# Side chains at the interface: a minibinder for a small secreted protein

Our target is a small secreted protein from leotiomyceta.

Target sequence: MQFSLAFLAAVLSATSVSAAPAPAVNMMAASPQWTIENMQRSCAKDDSSCTWNFKIDTHKGAATGCKYVVKGSKASQRNGGPVKCGDYTITSGWSGQFGPGNGFTTFSVVSSKRQIVWPAYTDKQVSSGKVVKPDQSYTPANLPK

Starting binder: QRERFYNFAKGFIELLVRLLREKAGGDEEAVRELREALEEKLEEFMERGINPRENEDDFEEIYKRFAKRFQ

Structure prediction before any mutation:
């Protein structure tokens, strides 16, 4: 996928903007949404390791805490996983295809029941170890065949 | 590498959907329509084996068409 730098910068910057309280759950969805709570990335100063901390909340009991670590040179720009967090298997990929400053990470979060969400966060959203707010919600799908 | 491209595209679709939702002022039907259009284009890419770098601006053009309604 190829996008203009101006378009991409607007998209990535807008998703970093703090919004007024938005519902964590979309009441029009056919399935209950999963909420990724308190997403935060903390990287070593030499970028040899990044730790992502978050909770997975399906709103059907206690949220599942997850500590997800990516290690290696330029850890903030590496793919990671799989890592198990309770019932979930987590993987991630980083993309810099849109140029410097426009990086983002996508996750796959898969339950043992083969349901999946694809949370995504820009480098700007997680810069300097800040916690992403508001929490982001996603409608789970069945794993694609 | 098809799985990596698929996961990347799904995550990017989530970012675009979030951006439109922030502009749409509660118009969840417009948001649903954008998601469907982007996912349909992704399925087209996956069926044809099309290199995303050679399909310039398809996702961007789809997003811009929807976002125009809320400027």
């Amino acid at each position: 996928m190829q996008f203009s730098l101006a378009f991409l910068a607007a998209v990535l910057s807008a998703t970093s903007v703090s919004a007024a309280p938005a519902p964590a759950v979309n009441m029009m969805a056919a399935s209950p949404q999963w909420t990724i709570e308190n997403m935060q990335r903390s990287c070593a100063k030499d970028d040899s390791s990044c730790t992502w901390n978050f909770k997975i909340d399906t709103h059907k009991g206690a949220a599942t805490g997850c500590k997800y670590v990516v290690k290696g040179s330029k850890a903030s720009q590496r793919n990671g996983g799989p890592v198990k967090c309770g019932d979930y298997t987590i993987t991630s990929g980083w993309s810099g295809q849109f140029g410097p400053g426009n990086g983002f990470t996508t996750f796959s979060v898969v339950s043992s029941k083969r349901q999946i969400v694809w949370p995504a966060y820009t480098d700007k959203q997680v810069s300097s170890g800040k916690v992403v707010k508001p929490d982001q919600s996603y409608t789970p799908a069945n794993l694609p065949k | 590498q098809r799985e990596r491209f698929y996961n990347f595209a799904k995550g990017f679709i989530e970012l675009l959907v979030r951006l439109l939702r922030e502009k749409a002022g509660g118009d969840e039907e417009a948001v649903r329509e954008l998601r469907e259009a982007l996912e349909e284009k992704l399925e087209e890419f996956m069926e044809r084996g099309i290199n995303p770098r050679e399909n310039e601006d398809d996702f961007e053009e789809i997003y811009k068409r929807f976002a125009k309604r809320f400027q």

Every structure and binding outcome here comes from computation rather than experiment.

## F45I

Let's begin with F45I, in the binder's second helix, where the phenylalanine makes no lasting contact with the target. The predicted outcome is no real change in binding. The pose shifts, but isoleucine finds no steady partner either, so the starting design remains our parent, the best so far.

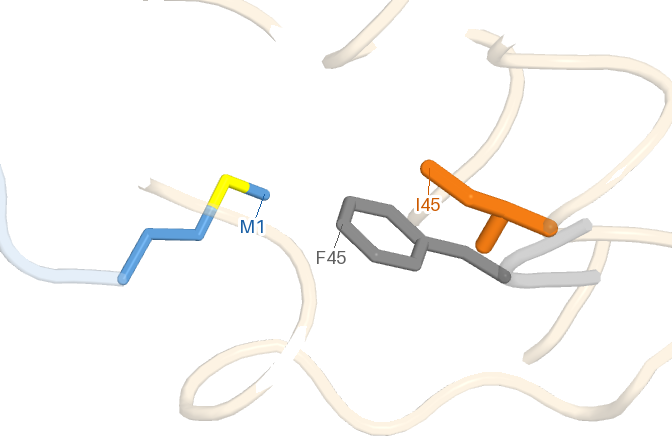
F45I near target M1, with the old side chain gray, the new one orange and target residues blue. Throughout, dashed lines are the polar contacts of just the one model drawn; a bond that most other predictions lack is treated as absent in the text.

## F45L

At the same position we now try leucine. Variant F45L is predicted to preserve affinity. Again the binder moves without engaging this side chain, which probably explains the indifference. We keep the parent.

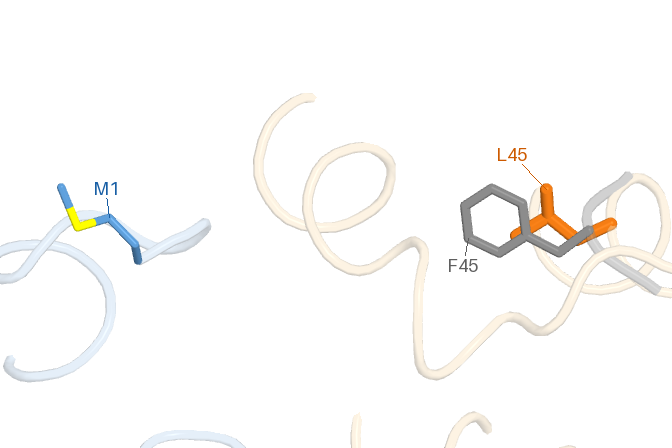
F45L, shown with target M1.

## E60M

In the third helix, binder E60 lies against target F3 and F7 and hydrogen-bonds to target S4. Incorporating E60M is predicted to boost affinity greatly, and this becomes the parent.

The binder repositions, with M60 resting on target F98. Binder F8, F12 and E14 gain contacts with target T106, F104 and W118, respectively, while F12 leaves target F3. Trading a carboxylate for a flexible, nonpolar chain plausibly helps the binder settle onto this aromatic surface.

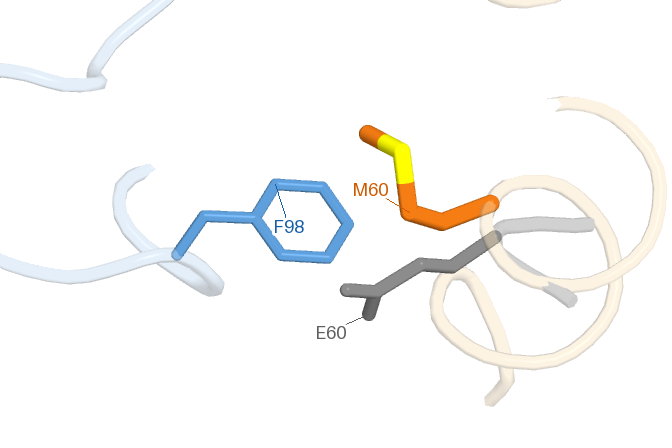
E60M beside target F98, with the old binder laid onto the new pose.

## D57A

Nearby, binder D57 only grazes target Q97 and F98. The computed outcome of D57A is essentially unchanged binding. In a shifted pose, alanine just brushes F98, suggesting that the aspartate contributes little. The parent stays.

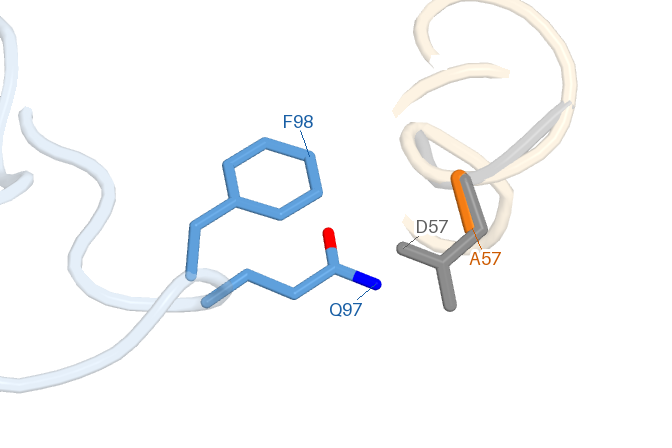
D57A with target Q97 and F98, the old binder overlaid on the new pose.

## F8S

Now to the first helix, where binder F8 covers target G93, S95, F104 and T106. Variant F8S is modelled as affinity-lowering, and we leave it behind. Serine scarcely reaches T106, the pose changes, and binder E56 loses its hydrogen bond to target S95. A small hydroxyl group apparently cannot replace a broad ring lying across these strands.

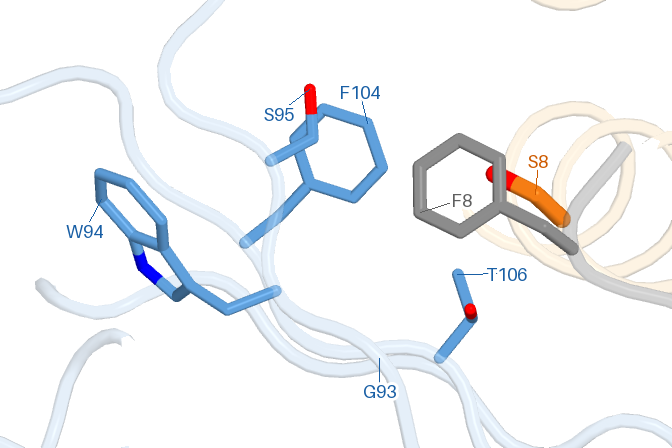
F8S among target G93, W94, S95, F104 and T106.

## R18P

Binder R18 hydrogen-bonds to the target's A120 backbone and to its Q125, Q136 and Y138. Incorporating R18P is expected to reduce affinity sharply, so the parent stands. Proline only skims Q136, and as the binder moves, its M60 leaves target F98 for target F7. The likely cost is twofold: proline cannot donate those hydrogen bonds, and it tends to distort helices.

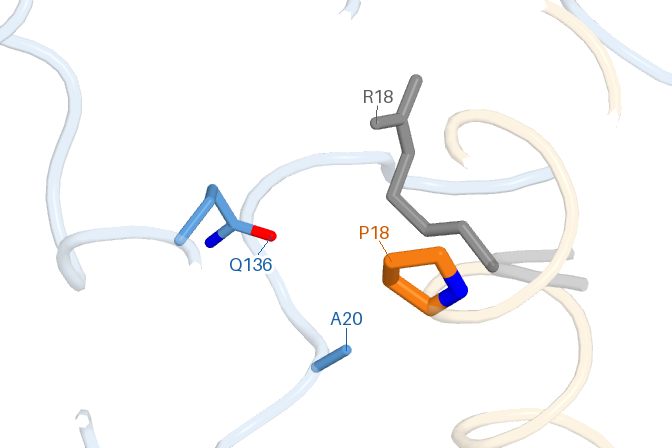
R18P with target A20 and Q136, the old binder overlaid on the new pose.

## G11F

Binder G11 sits just within reach of target T106, W118 and A120. The predicted outcome of G11F is a large loss of binding, and we keep glycine. The variant cannot be placed reliably, so we have no new contacts to read. Perhaps the helix approaches the target too closely here to admit a ring.

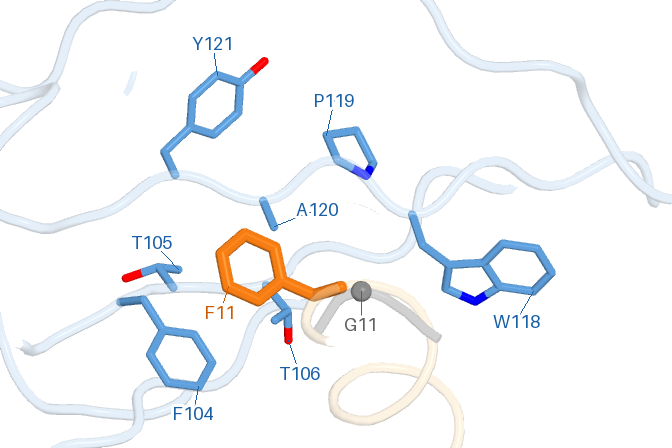
G11F laid onto the earlier pose, near target F104, T106, W118 and A120.

## F12M

Binder F12 leans on two target rings, F98 and F104. Variant F12M is predicted to enhance affinity and becomes the parent. Methionine keeps both partners. Binder L16 now reaches target F98, while binder E56 leaves that ring and, along with the backbone of binder R53, hydrogen-bonds to target Q97. A flexible chain may fit here more comfortably than a rigid ring.

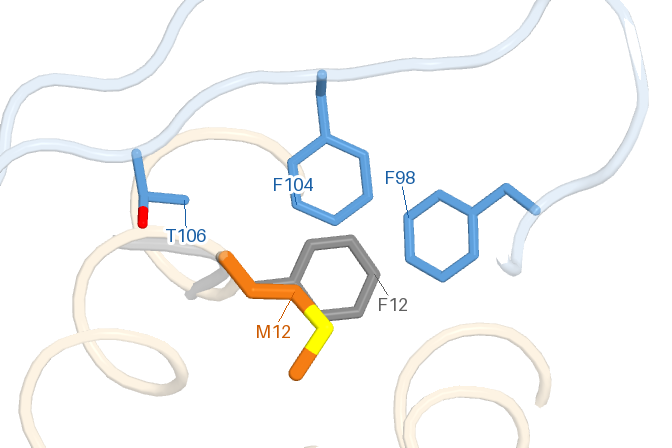
F12M beside target F98, F104 and T106.

## F5D/E56L

This round pairs two mutations. Binder F5 has no steady target partner, while binder E56 hydrogen-bonds to target S95 and Q97. Incorporating F5D/E56L is predicted to boost affinity, and we carry both forward.

L56 nestles against target Q97 and F98, and D5 stays unengaged. Binder R4 gains hydrogen bonds to the target backbone at G80 and G81, and binder F8 reaches target W94, though the previous round's L16 and R53 contacts disappear. Leucine's nonpolar packing is a plausible contributor, but we cannot credit either mutation alone.

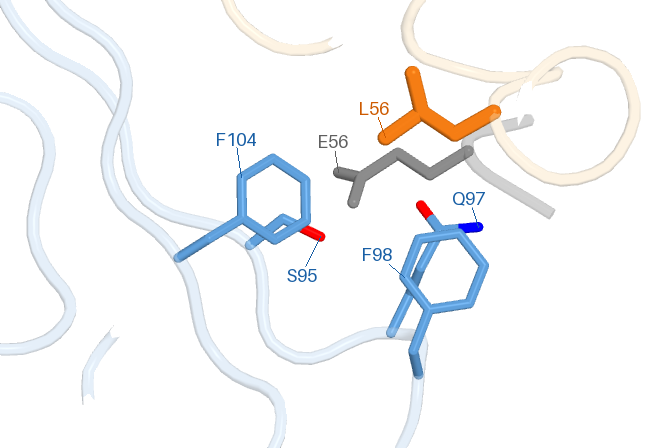
E56L with target S95, Q97, F98 and F104.

## M12Y

We return to binder M12, against target F98 and F104. The modelled outcome of M12Y is a loss of binding, so methionine stays. Tyrosine touches both rings, but the pose shifts and binder R4 loses both bonds to the target backbone. With phenylalanine also trailing methionine, this spot seems to prefer a slimmer, more adaptable chain.

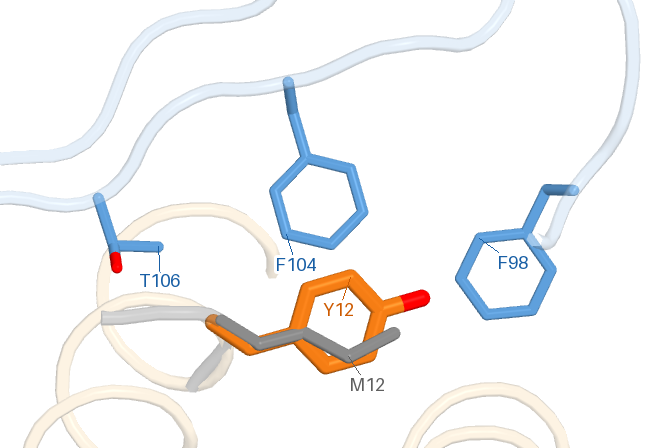
M12Y beside target F98, F104 and T106.

## L56Q/M60K

Binder L56 contacts target Q97 and F98, and binder M60 shares F98. Variant L56Q/M60K is computed to be affinity-preserving, leaving the parent in place.

Q56 hydrogen-bonds to target S95 and rests on Q97, while K60 lies along F98 and bonds to its backbone. New polar contacts may offset lost hydrophobic ones, with lysine's hydrocarbon stem standing in for methionine. So the earlier predicted gains could partly reflect removing negative charge.

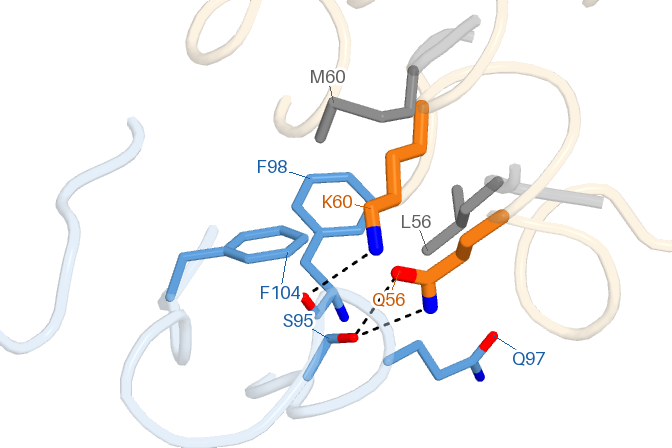
L56Q/M60K with target S95, Q97, F98 and F104.

## E47L

Back in the second helix, binder E47 has no persistent target contact. The expected outcome of E47L is no real change in binding. Leucine makes none either, presumably because this position lies outside the interface. We keep the parent.

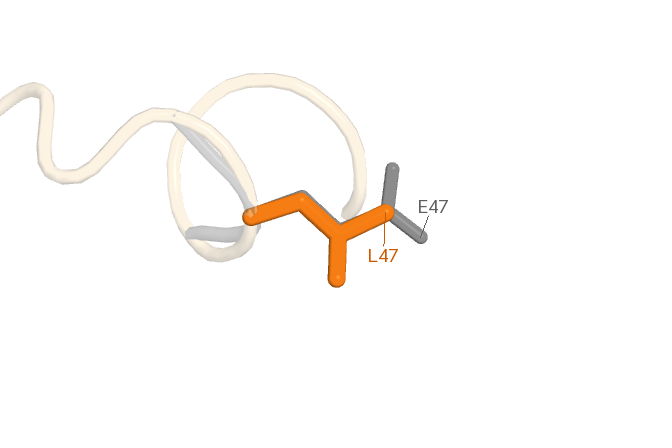
E47L, with the old binder overlaid on the new pose and no target residue close enough to draw.

## E14D/R18P

Binder E14 lies against target W118 and Y138, while binder R18 bonds to target Q125 and the A120 backbone. Incorporating E14D/R18P is predicted to reduce affinity greatly, and neither mutation is kept. The shorter D14 retains only Y138, P18 makes neither bond, and the pose shifts. Given its effect on an earlier parent, proline could explain the whole drop, so aspartate's share is unknown.

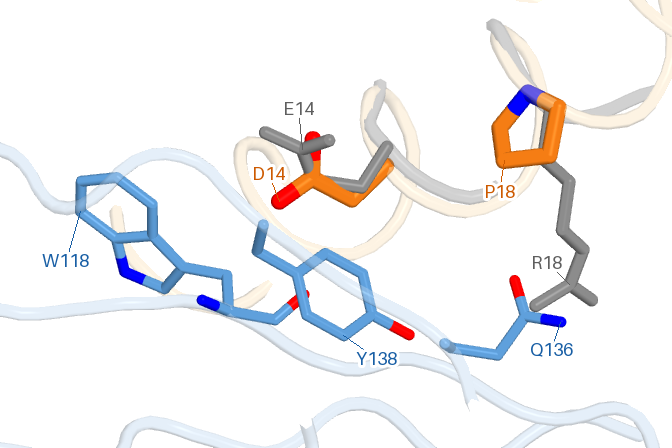
E14D/R18P with target W118, Q136 and Y138, the old binder overlaid on the new pose.

## Y6E/E14I

Here binder E14, on target W118 and Y138, changes along with binder Y6, which has no stable contact in the parent. Variant Y6E/E14I is modelled as strongly affinity-lowering, and we set it aside. I14 still touches both rings and E6 remains unengaged, so the contacts offer little explanation. Either mutation could be responsible.

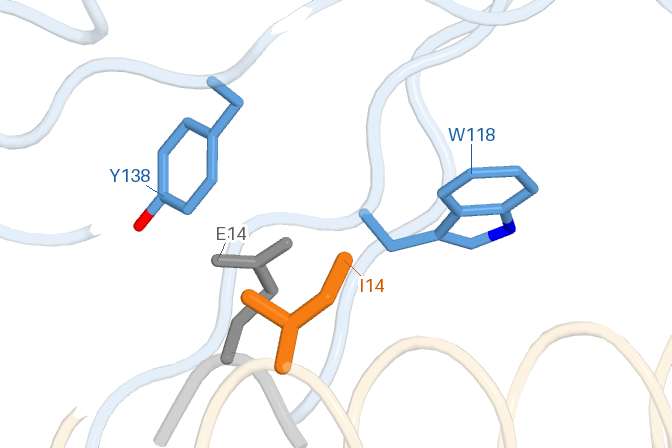
E14I beside target W118 and Y138.

## R53M

From a binder loop, R53 hydrogen-bonds to the backbone of target W94. The predicted outcome of R53M is a large loss of binding, so arginine stays. Methionine merely brushes target Q97, and binder R4 also loses its bonds to target G80 and G81. The arginine probably supplies a polar anchor that a nonpolar chain cannot.

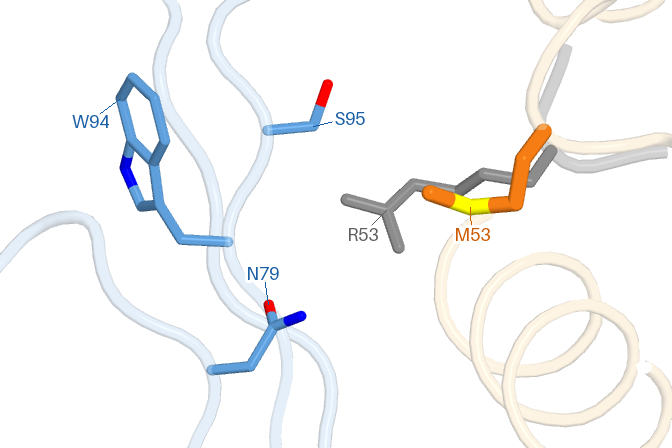
R53M near target N79, W94 and S95.

## N7F/K10R

Binder N7 touches target S108 and hydrogen-bonds to target W118, where binder K10 also rests. Incorporating N7F/K10R is not expected to alter affinity appreciably, and the parent holds. In a shifted pose, the new phenylalanine spreads over target S108, I116, W118 and L143, while R10 stays on W118. The extra packing may only repay the lost hydrogen bonding, though we cannot separate the two mutations.

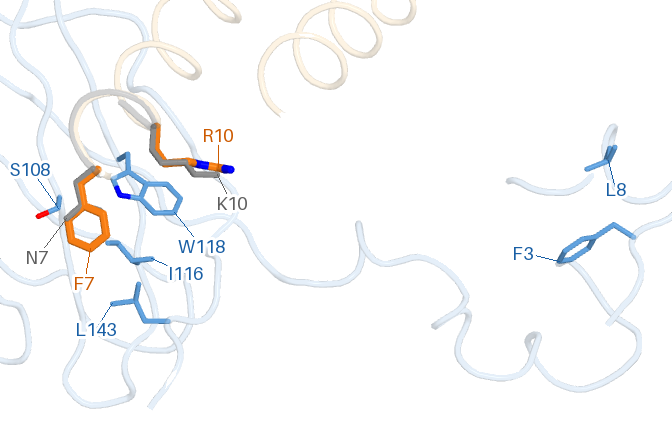
N7F/K10R among target F3, L8, S108, I116, W118 and L143.

## K10L

Now we change binder K10 alone, at its contact with target W118. Variant K10L is predicted to lower affinity, so we retain lysine. Leucine still meets W118, and although binder R4 loses its bond to target G81, the contacts give no clear cause. Since arginine is tolerated alongside N7F, length or positive charge may matter.

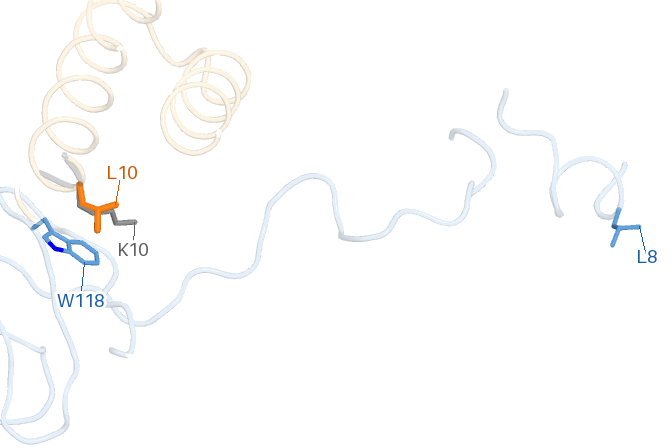
K10L with target L8 and W118.

## L15Y

Binder L15 fits among target F104, A120 and T122. The computed outcome of L15Y is a large loss of binding, and leucine stays. Tyrosine keeps only T122 as the binder shifts, suggesting that its ring is too bulky for this site.

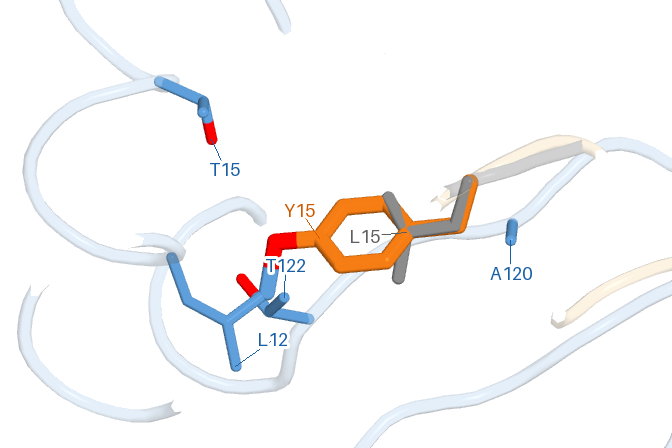
L15Y with target L12, T15, A120 and T122, the old binder overlaid on the new pose.

## F5D/F12M/E56L/E60M

The best design of the series carries F5D/F12M/E56L/E60M. Its interface is confidently modelled, and its predicted binding is far better than the starting design's.

Final binder: QRERDYNFAKGMIELLVRLLREKAGGDEEAVRELREALEEKLEEFMERGINPRENLDDFMEIYKRFAKRFQ

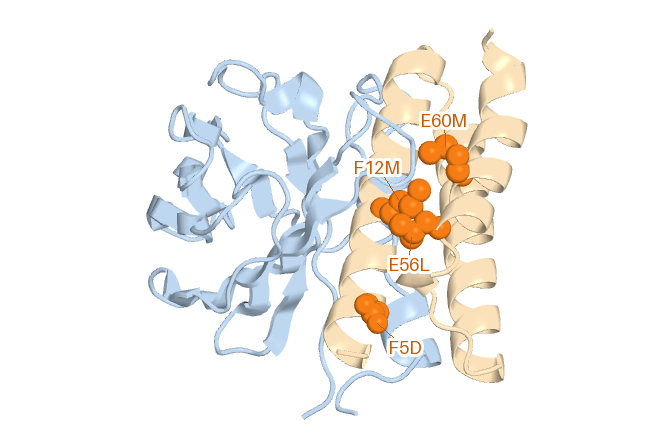
The final complex, target pale blue and binder pale orange, with side chains that differ from the start as orange spheres.

So what does this target want? Along the binder's first helix, the predictions favor a broad ring at 8, glycine at 11, flexible methionine at 12 and leucine at 15, facing the target surface around F98, F104, T106 and A120. Beside target W118, they favor a long, positive side chain at binder position 10 and, less certainly, glutamate at 14.

They also favor arginines at binder positions 18 and 53 to hydrogen-bond with the target backbone. Near target Q97 and F98, binder positions 56 and 60 fare best without negative charge, as leucine and methionine or as glutamine and lysine. Positions 45 and 47 seem to matter little.

For predicted affinity, avoid shrinking binder F8 to serine, putting aromatic rings at 11, 12 or 15, placing proline at 18, or making 10 or 53 nonpolar.